# Editing a helical minibinder against ribosomal protein bS16

The target is bS16, a protein of the small ribosomal subunit, from Chloroflexota.

Target sequence: MVRIRLRRTGLRHQPSYRIVVADIESPRDGKFLEIIGSYIPTTEPFSFEVKEDRVFEWMKNGALPSESVMKLFKSVGLLDRLERYKKGENLEVLLEEANKAYAERAAKIKA

The starting binder is a 65-residue miniprotein that meets it with two helices.

Starting sequence: SPEELDDLWDNFSYEFFKAMRKIAKKVSGKDRKKVKKLFKKLYIKLEKEYEKFEEEVLELLARNQ

Co-folded model of the target and the binder:
């Protein structure tokens, strides 16, 4: 079974994460199959980017996001775009919307 | 299981920072940055203690297999 989960980066004193796809039996600090995004919880709004085409493909193939990842996906509108993709909307258009939304979020981040 | 302990921490982490952002909005200017710094400092301590806890639990689980 494959999971989409958070992986703490090695920088101490600065909480930051990668969003990774990993086998369920992999240790938290062990092997992963792909790095698909990043998450910094301490900014406002929180910093978040993910390759939505990779998320859609992995989830189509049975990958299960962790509960925390699902909450993050919902917060950034990914789950709404996924439903639109399943209903037949053009992937390239959805990815452009996602990239614009991520850029807008990044521009709002206050130190 | 190791997965359960990872999920527990990650869910706590999400709620912890959500609470931080909510509380920080109730103060302004320099105090907002100070509130965030206090939360971040606490988070790092809790993360380190959770790692110790996790190692001990996993060791006990391994001994009972």
């Amino acid at each position: 079974m494959v999971r989409i989960r958070l992986r703490r980066t090695g920088l101490r004193h600065q909480p930051s994460y990668r969003i990774v796809v990993a086998d369920i039996e992999s240790p938290r600090d062990g092997k992963f199959l792909e790095i698909i995004g990043s998450y910094i919880p301490t900014t406002e709004p929180f910093s978040f980017e993910v390759k939505e085409d990779r998320v859609f493909e992995w989830m189509k193939n049975g990958a299960l996001p962790s509960e925390s990842v699902m909450k993050l996906f919902k917060s950034v509108g990914l789950l709404d775009r996924l439903e639109r993709y399943k209903k037949g909307e053009n992937l390239e258009v959805l990815l452009e919307e996602a990239n614009k939304a991520y850029a807008e979020r990044a521009a709002k981040i206050k130190a | 299981s190791p997965e359960e302990l990872d999920d527990l921490w990650d869910n706590f982490s999400y709620e912890f920072f959500k609470a931080m952002r909510k509380i920080a909005k109730k103060v302004s200017g320099k105090d907002r940055k100070k509130v965030k710094k206090l939360f971040k400092k606490l988070y790092i301590k809790l993360e380190k203690e959770y790692e110790k806890f996790e190692e001990e639990v996993l060791e006990l689980l391994a001994r009972n297999q």

The site on the target spans strands (including Arg3, Leu6, Arg8, Tyr17 and Tyr39), loops (including Pro15, Arg28 and the stretch from Pro41 to Phe46) and a helical patch (Glu67, Ser68, Lys71 and Leu72). All structures and binding effects described here are computed, and none is measured. Edits are always to the binder, and each variant is compared with the baseline, the best design up to that point.

## Tyr14Ile

Tyr14Ile leaves predicted binding about the same. In the first helix, tyrosine lies against target Lys71 and Leu72, whereas isoleucine meets target Ser68 and Leu72, suggesting that an aliphatic group can replace the ring. The starting design remains the baseline.

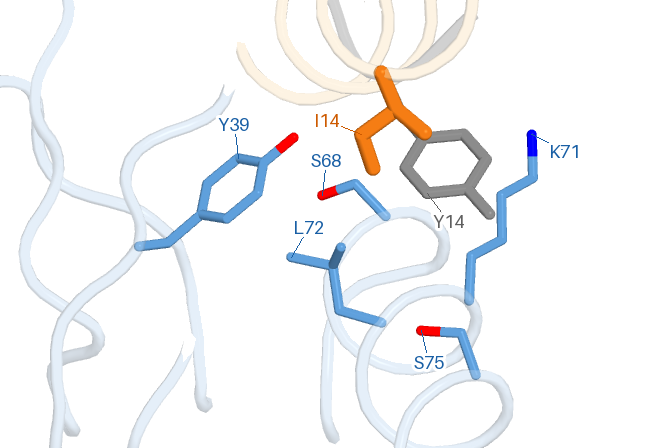
Tyr14Ile beside target Ser68, Lys71 and Leu72, with the old side chain gray, the new one orange and target residues blue. Each close-up shows one of several predicted models, with close polar atoms joined by dashes; a bond that most other predictions lack is treated as absent in the text.

## Arg21Tyr and Lys40Arg

Together, Arg21Tyr and Lys40Arg give a large predicted loss and are discarded. Arg21, in the first helix, hydrogen-bonds to the backbone of target Pro41 and rests on target Phe46; Lys40, in the second, touches target Pro15. The variant has no reliable pose, and the two effects cannot be separated.

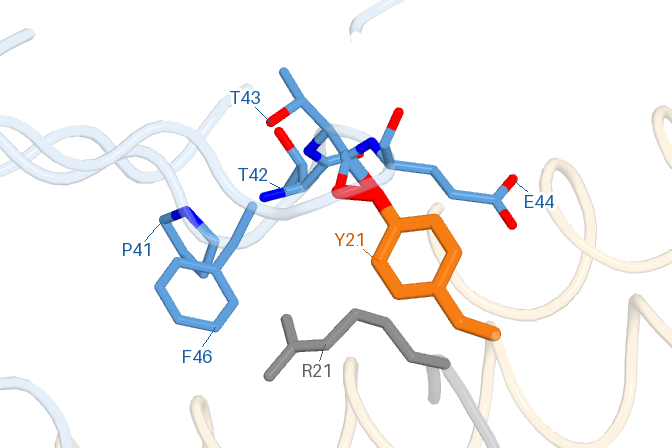
Arg21Tyr with target Pro41, Thr42, Glu44 and Phe46.

## Arg21Asn

Arg21Asn ranks lower and is dropped. Its placement is uncertain, but asparagine is probably too short to reach the target's Pro41 backbone while covering Phe46, as arginine does.

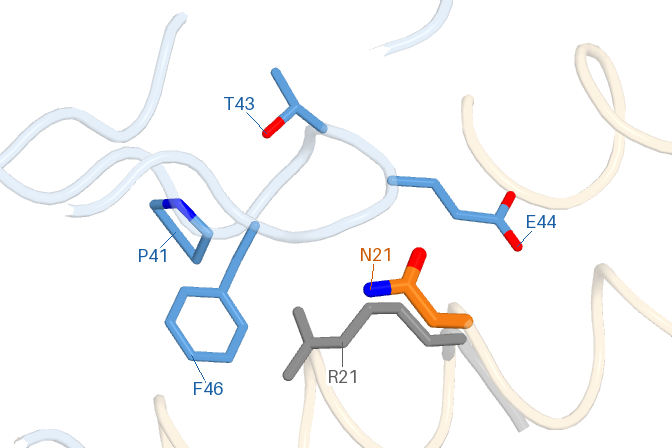
Arg21Asn with target Pro41 and Phe46.

## Tyr14Trp

Predicted binding is much weaker with Tyr14Trp, which is rejected. No dependable complex emerges; the larger indole may not fit where tyrosine meets target Lys71 and Leu72.

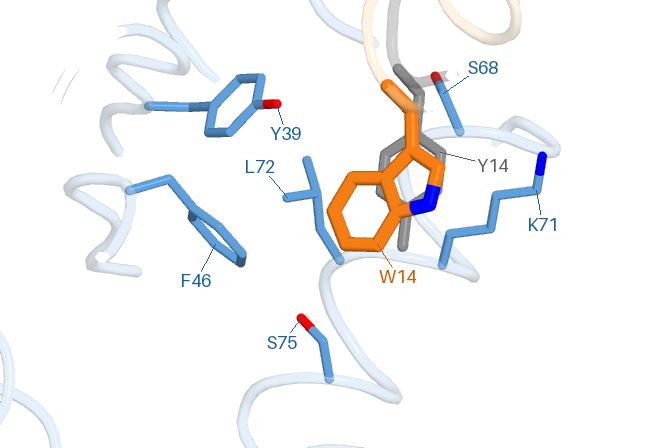
Tyr14Trp with target Tyr39, Lys71 and Leu72.

## Glu15Thr

Glu15Thr ranks far lower and is not kept. It removes the first-helix carboxylate that forms a salt bridge with target Lys71, and threonine is also less suited to a helix. Either could contribute, though the pose is too uncertain to tell.

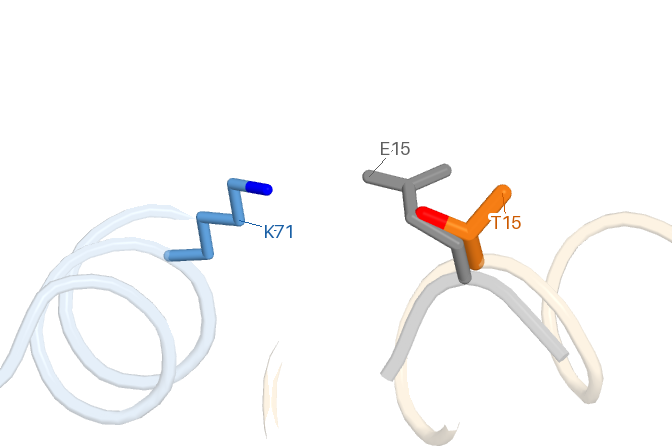
Glu15Thr with target Lys71.

## Asp10Tyr

Asp10Tyr underperforms heavily in silico and is set aside. Asp10, in the first helix, only grazes target Leu6 and Ser68, so lost contacts explain little. The variant cannot be placed with confidence, and a rigid ring may simply be too bulky here.

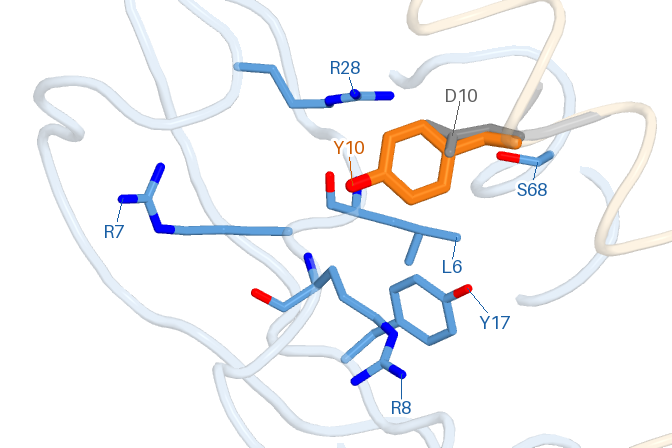
Asp10Tyr, laid onto the earlier design's pose, with target Leu6, Tyr17, Arg28 and Ser68.

## Tyr14Thr

Tyr14Thr brings a large predicted loss, leaving the baseline unchanged. No trustworthy pose results. Threonine is branched like the tolerated isoleucine but smaller and polar, which suggests that the patch around target Leu72 needs more hydrophobic surface.

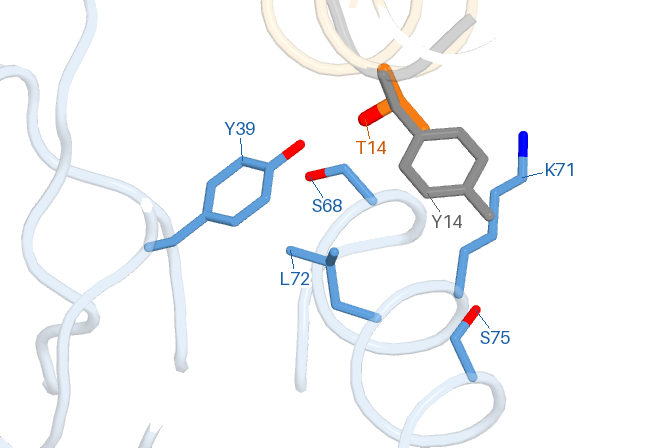
Tyr14Thr, laid onto the earlier design's pose, with target Ser68, Lys71 and Leu72.

## Ser13Thr

Ser13Thr ranks higher and becomes the baseline. Serine at this first-helix position scarcely reaches target Tyr17, whereas threonine packs against target Pro41, plausibly helped by its added methyl group. Binder Asp7 also trades its salt bridge with target Arg3 for hydrogen bonds to target Ser68, though that shift accompanies Tyr14Ile too, without benefit. Binder Phe17 and Lys40 lose contact with target Pro15.

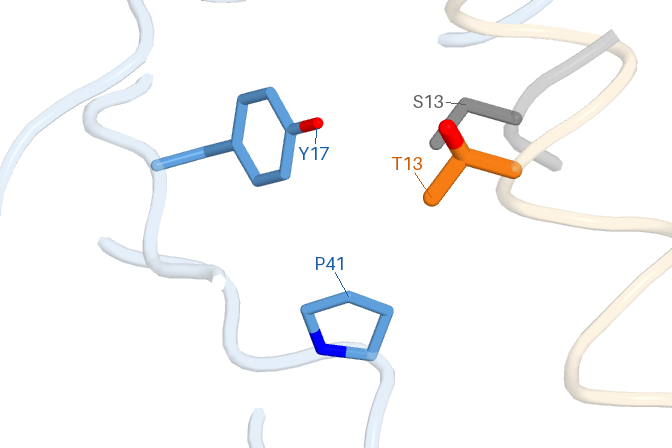
Ser13Thr with target Tyr17 and Pro41.

## Glu47Asp

Predicted affinity is essentially unchanged by Glu47Asp, which is not adopted. The shorter acid, in the second helix, keeps the salt bridge to target Arg8. Other changes may offset one another: binder Asp10, for instance, replaces binder Tyr43 in hydrogen-bonding to target Tyr17.

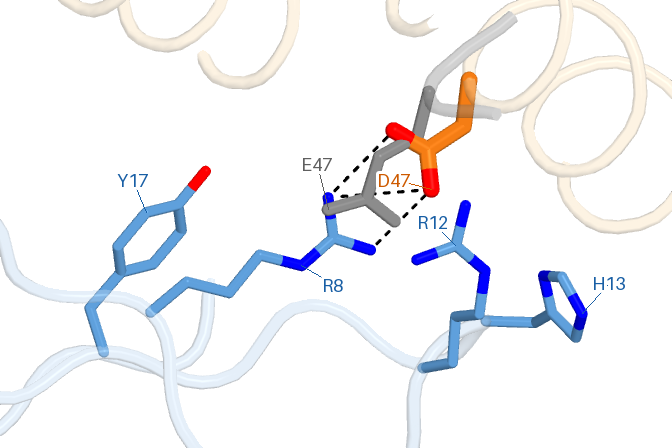
Glu47Asp with target Arg8 and Tyr17.

## Asp6Gln

Asp6Gln ranks level with the baseline, which stands. Near the start of the first helix, a salt bridge to target Arg28 becomes a hydrogen bond, with packing preserved. Binder Asp10 also loses its bridge to that arginine, but binder Glu54 gains one, perhaps compensating.

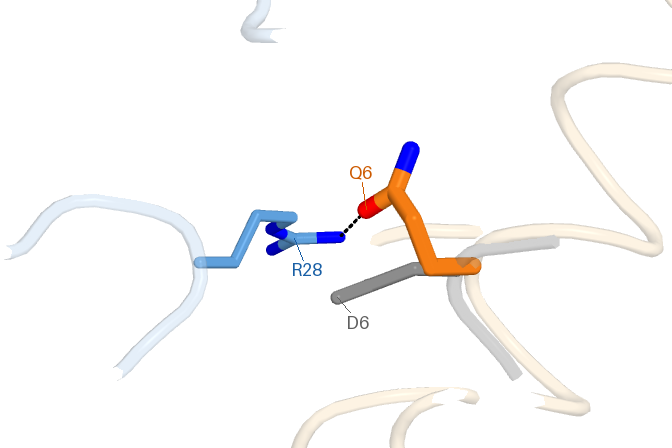
Asp6Gln with target Arg28.

## Tyr14Ala

With Tyr14Ala, predicted affinity is far lower, and the edit is rejected. Tyrosine in this baseline covers target Phe46, Lys71 and Leu72. The variant has no credible pose, but a lone methyl group would presumably leave this patch unfilled.

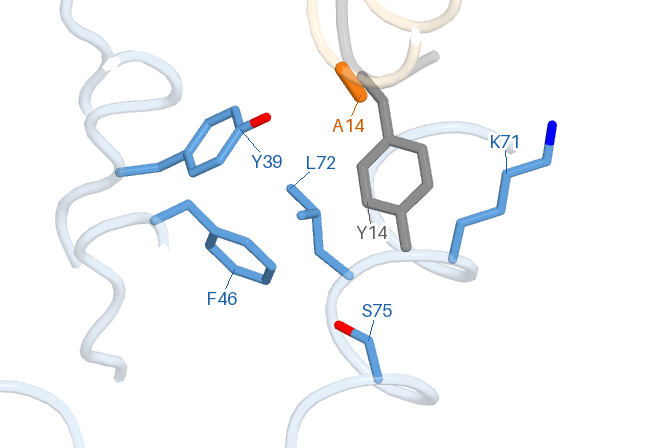
Tyr14Ala with target Phe46, Lys71 and Leu72.

## Asp6Asn

Asp6Asn makes no appreciable predicted difference and is not retained. Like glutamine, asparagine replaces the salt bridge with a hydrogen bond to target Arg28, which binder Glu54 again pairs with. Binder Asp7 loses its bonds to target Ser68 without evident cost. Position 6 appears not to need a charge.

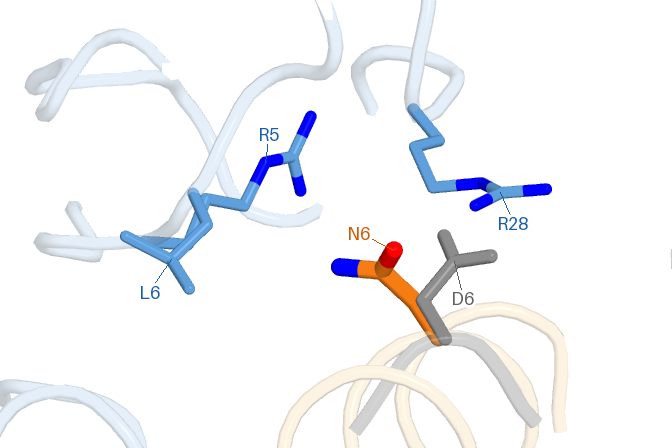
Asp6Asn with target Leu6 and Arg28.

## Glu51Ser

Glu51Ser is neutral in silico, so the baseline holds. Neither side chain at this second-helix position makes a lasting contact with the target, which fits the lack of effect.

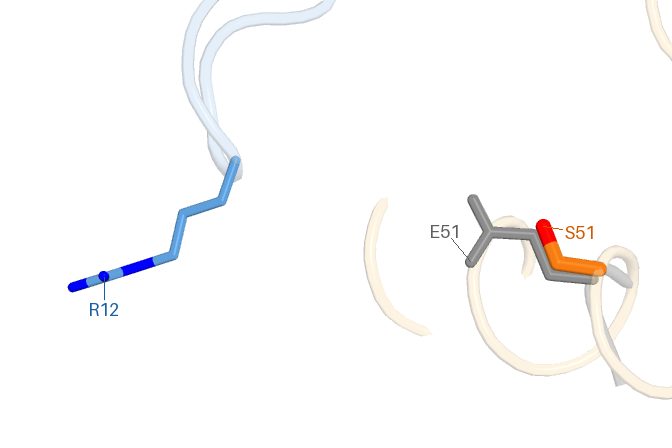
Glu51Ser with target Arg12.

## Asp7Arg

Predicted binding is far weaker for Asp7Arg, and it is discarded. Asp7, in the first helix, hydrogen-bonds to the side chain and backbone of target Ser68 while lying close to the like-charged target Glu67. Reversing the charge might seem helpful, yet no reliable pose remains. Arginine may be too long for this spot, or be repelled by target Arg3.

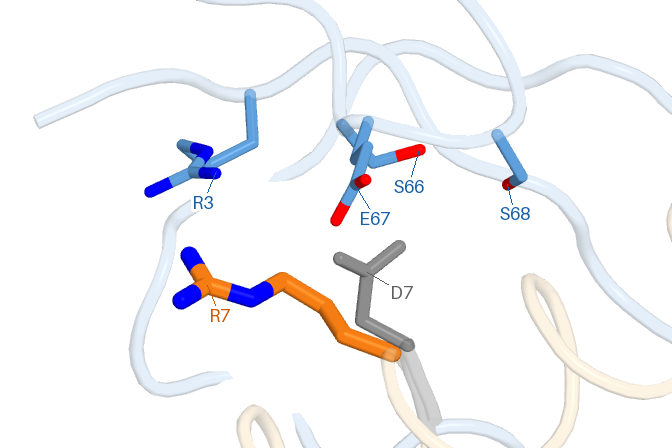
Asp7Arg with target Arg3, Ser66, Glu67 and Ser68.

## Met20Trp and Lys36Phe

Met20Trp combined with Lys36Phe ranks lower, and neither is kept. Met20, in the first helix, just brushes target Thr42, while Lys36, in the second, forms a salt bridge with target Glu44. In the variant, tryptophan lies on that glutamate and phenylalanine on that threonine, and binder Asp7 leaves target Ser68. Aromatic packing may be a poor substitute for charge pairing on this polar loop, although neither edit is isolated.

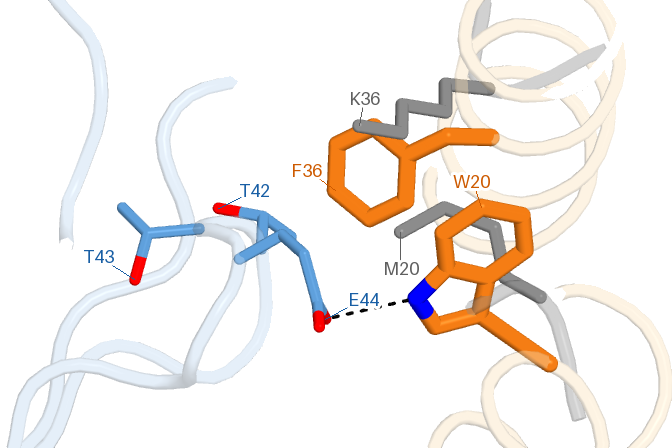
Lys36Phe and Met20Trp with target Thr42, Thr43 and Glu44.

## Glu15Pro

Glu15Pro produces a large predicted loss and is dropped. Like threonine, proline cannot pair with target Lys71 and yields no convincing complex. It probably disrupts the first helix as well.

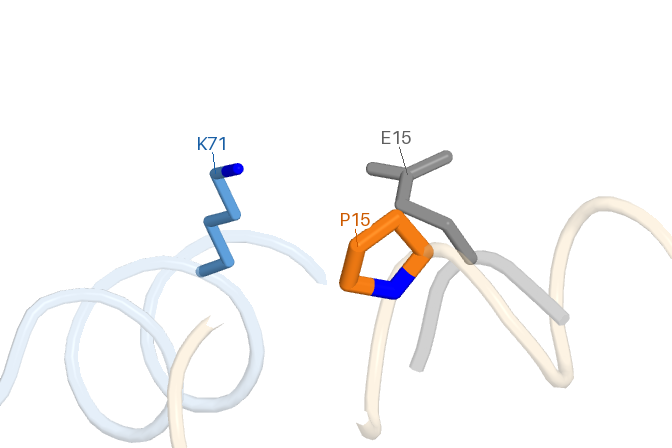
Glu15Pro with target Lys71.

## Tyr14Ile alongside Thr13

Made on the baseline carrying Thr13, Tyr14Ile gives a predicted gain and is carried forward. Tyrosine's contacts with target Phe46, Lys71 and Leu72 give way to isoleucine's with target Tyr39, Ser68 and Leu72, and binder Asn11 gains a hydrogen bond to target Lys71. The same edit is neutral alongside Ser13, so the neighboring threonine may help seat isoleucine against the target's Tyr39.

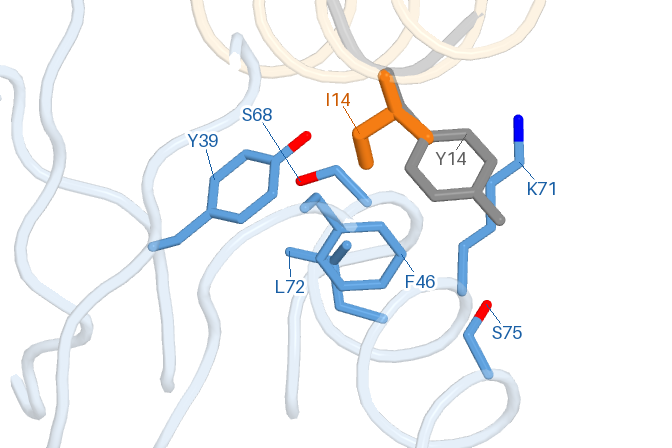
Tyr14Ile with target Tyr39, Phe46, Ser68, Lys71 and Leu72.

## Asp10Met and Asn11Leu

Asp10Met with Asn11Leu outperforms the baseline in silico and replaces it. Methionine gives up aspartate's salt bridge to target Arg28 but keeps contact with target Leu6 and extends to target Tyr17. Leucine, next along the first helix, loses asparagine's hydrogen bond to target Lys71 and packs on target Glu67 as well as Ser68. Binder Glu54 picks up the arginine, and binder Asp7 bonds to target Ser66.

Greater nonpolar burial is a plausible cause, with flexible methionine perhaps fitting where tyrosine does not. The credit cannot be divided between the edits.

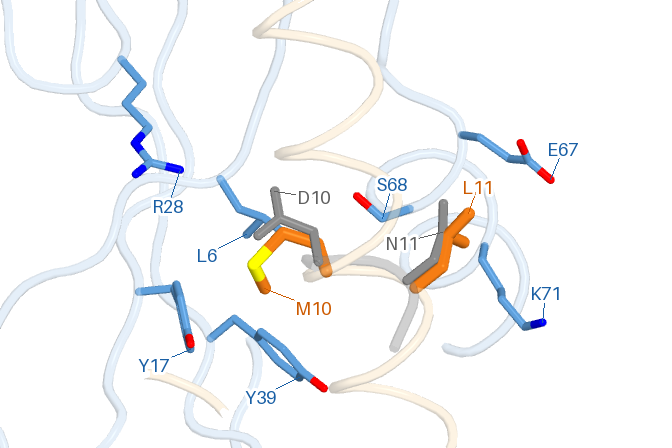
Asp10Met and Asn11Leu with target Leu6, Tyr17, Arg28, Glu67, Ser68 and Lys71.

## Lys40Ser

Lys40Ser ranks about equally and is not adopted. Lysine here rests on target Thr42, which serine hardly reaches, so that contact seems to contribute little.

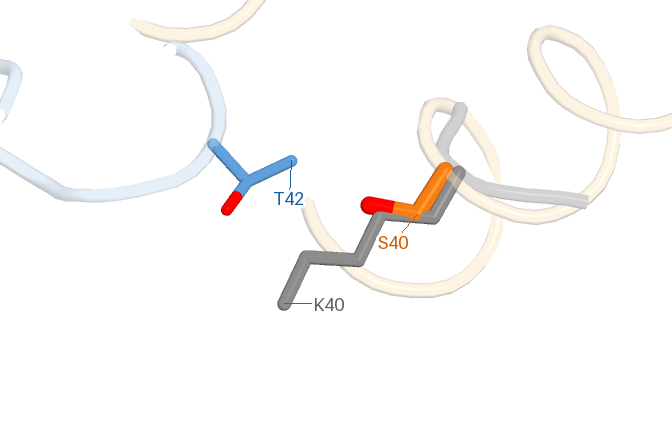
Lys40Ser with target Thr42.

## The resulting design

The best design carries Asp10Met, Asn11Leu, Ser13Thr and Tyr14Ile. It ranks far higher than the starting design, and its interface is predicted with confidence.

Final sequence: SPEELDDLWMLFTIEFFKAMRKIAKKVSGKDRKKVKKLFKKLYIKLEKEYEKFEEEVLELLARNQ

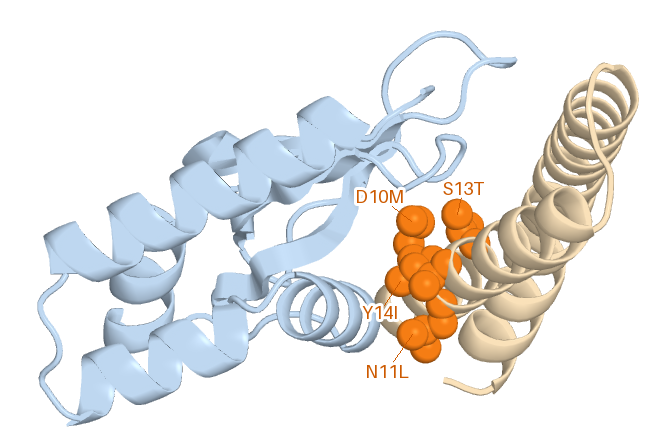
The final complex, with the target pale blue, the binder pale orange and side chains that differ from the start as orange spheres.

## What bS16 wants from a binder

The predictions favor a largely nonpolar center on the binder's first helix. Met10 covers target Leu6 and Tyr17, Leu11 lies on target Glu67 and Ser68, and Thr13 meets target Pro41. Position 14, facing target Tyr39 and Leu72, is sensitive to size: isoleucine does best alongside Thr13, tyrosine is tolerated, and alanine, threonine and tryptophan fare badly.

Around this center, the predictions favor keeping binder Asp7 by target Ser68, binder Glu15 opposite target Lys71, and binder Arg21 reaching the target's Pro41 backbone and Phe46. The second helix pairs Lys36, Glu47 and Glu54 with target Glu44, Arg8 and Arg28, respectively. Binder Phe17, Tyr43 and Ile44 add packing on the target's loops but are untested.

There is latitude for an amide at binder position 6, aspartate at 47, and serine at 40 or 51. The predictions argue against arginine at 7, tyrosine at 10, threonine or proline at 15, asparagine at 21, and aromatic residues placed together at 20 and 36.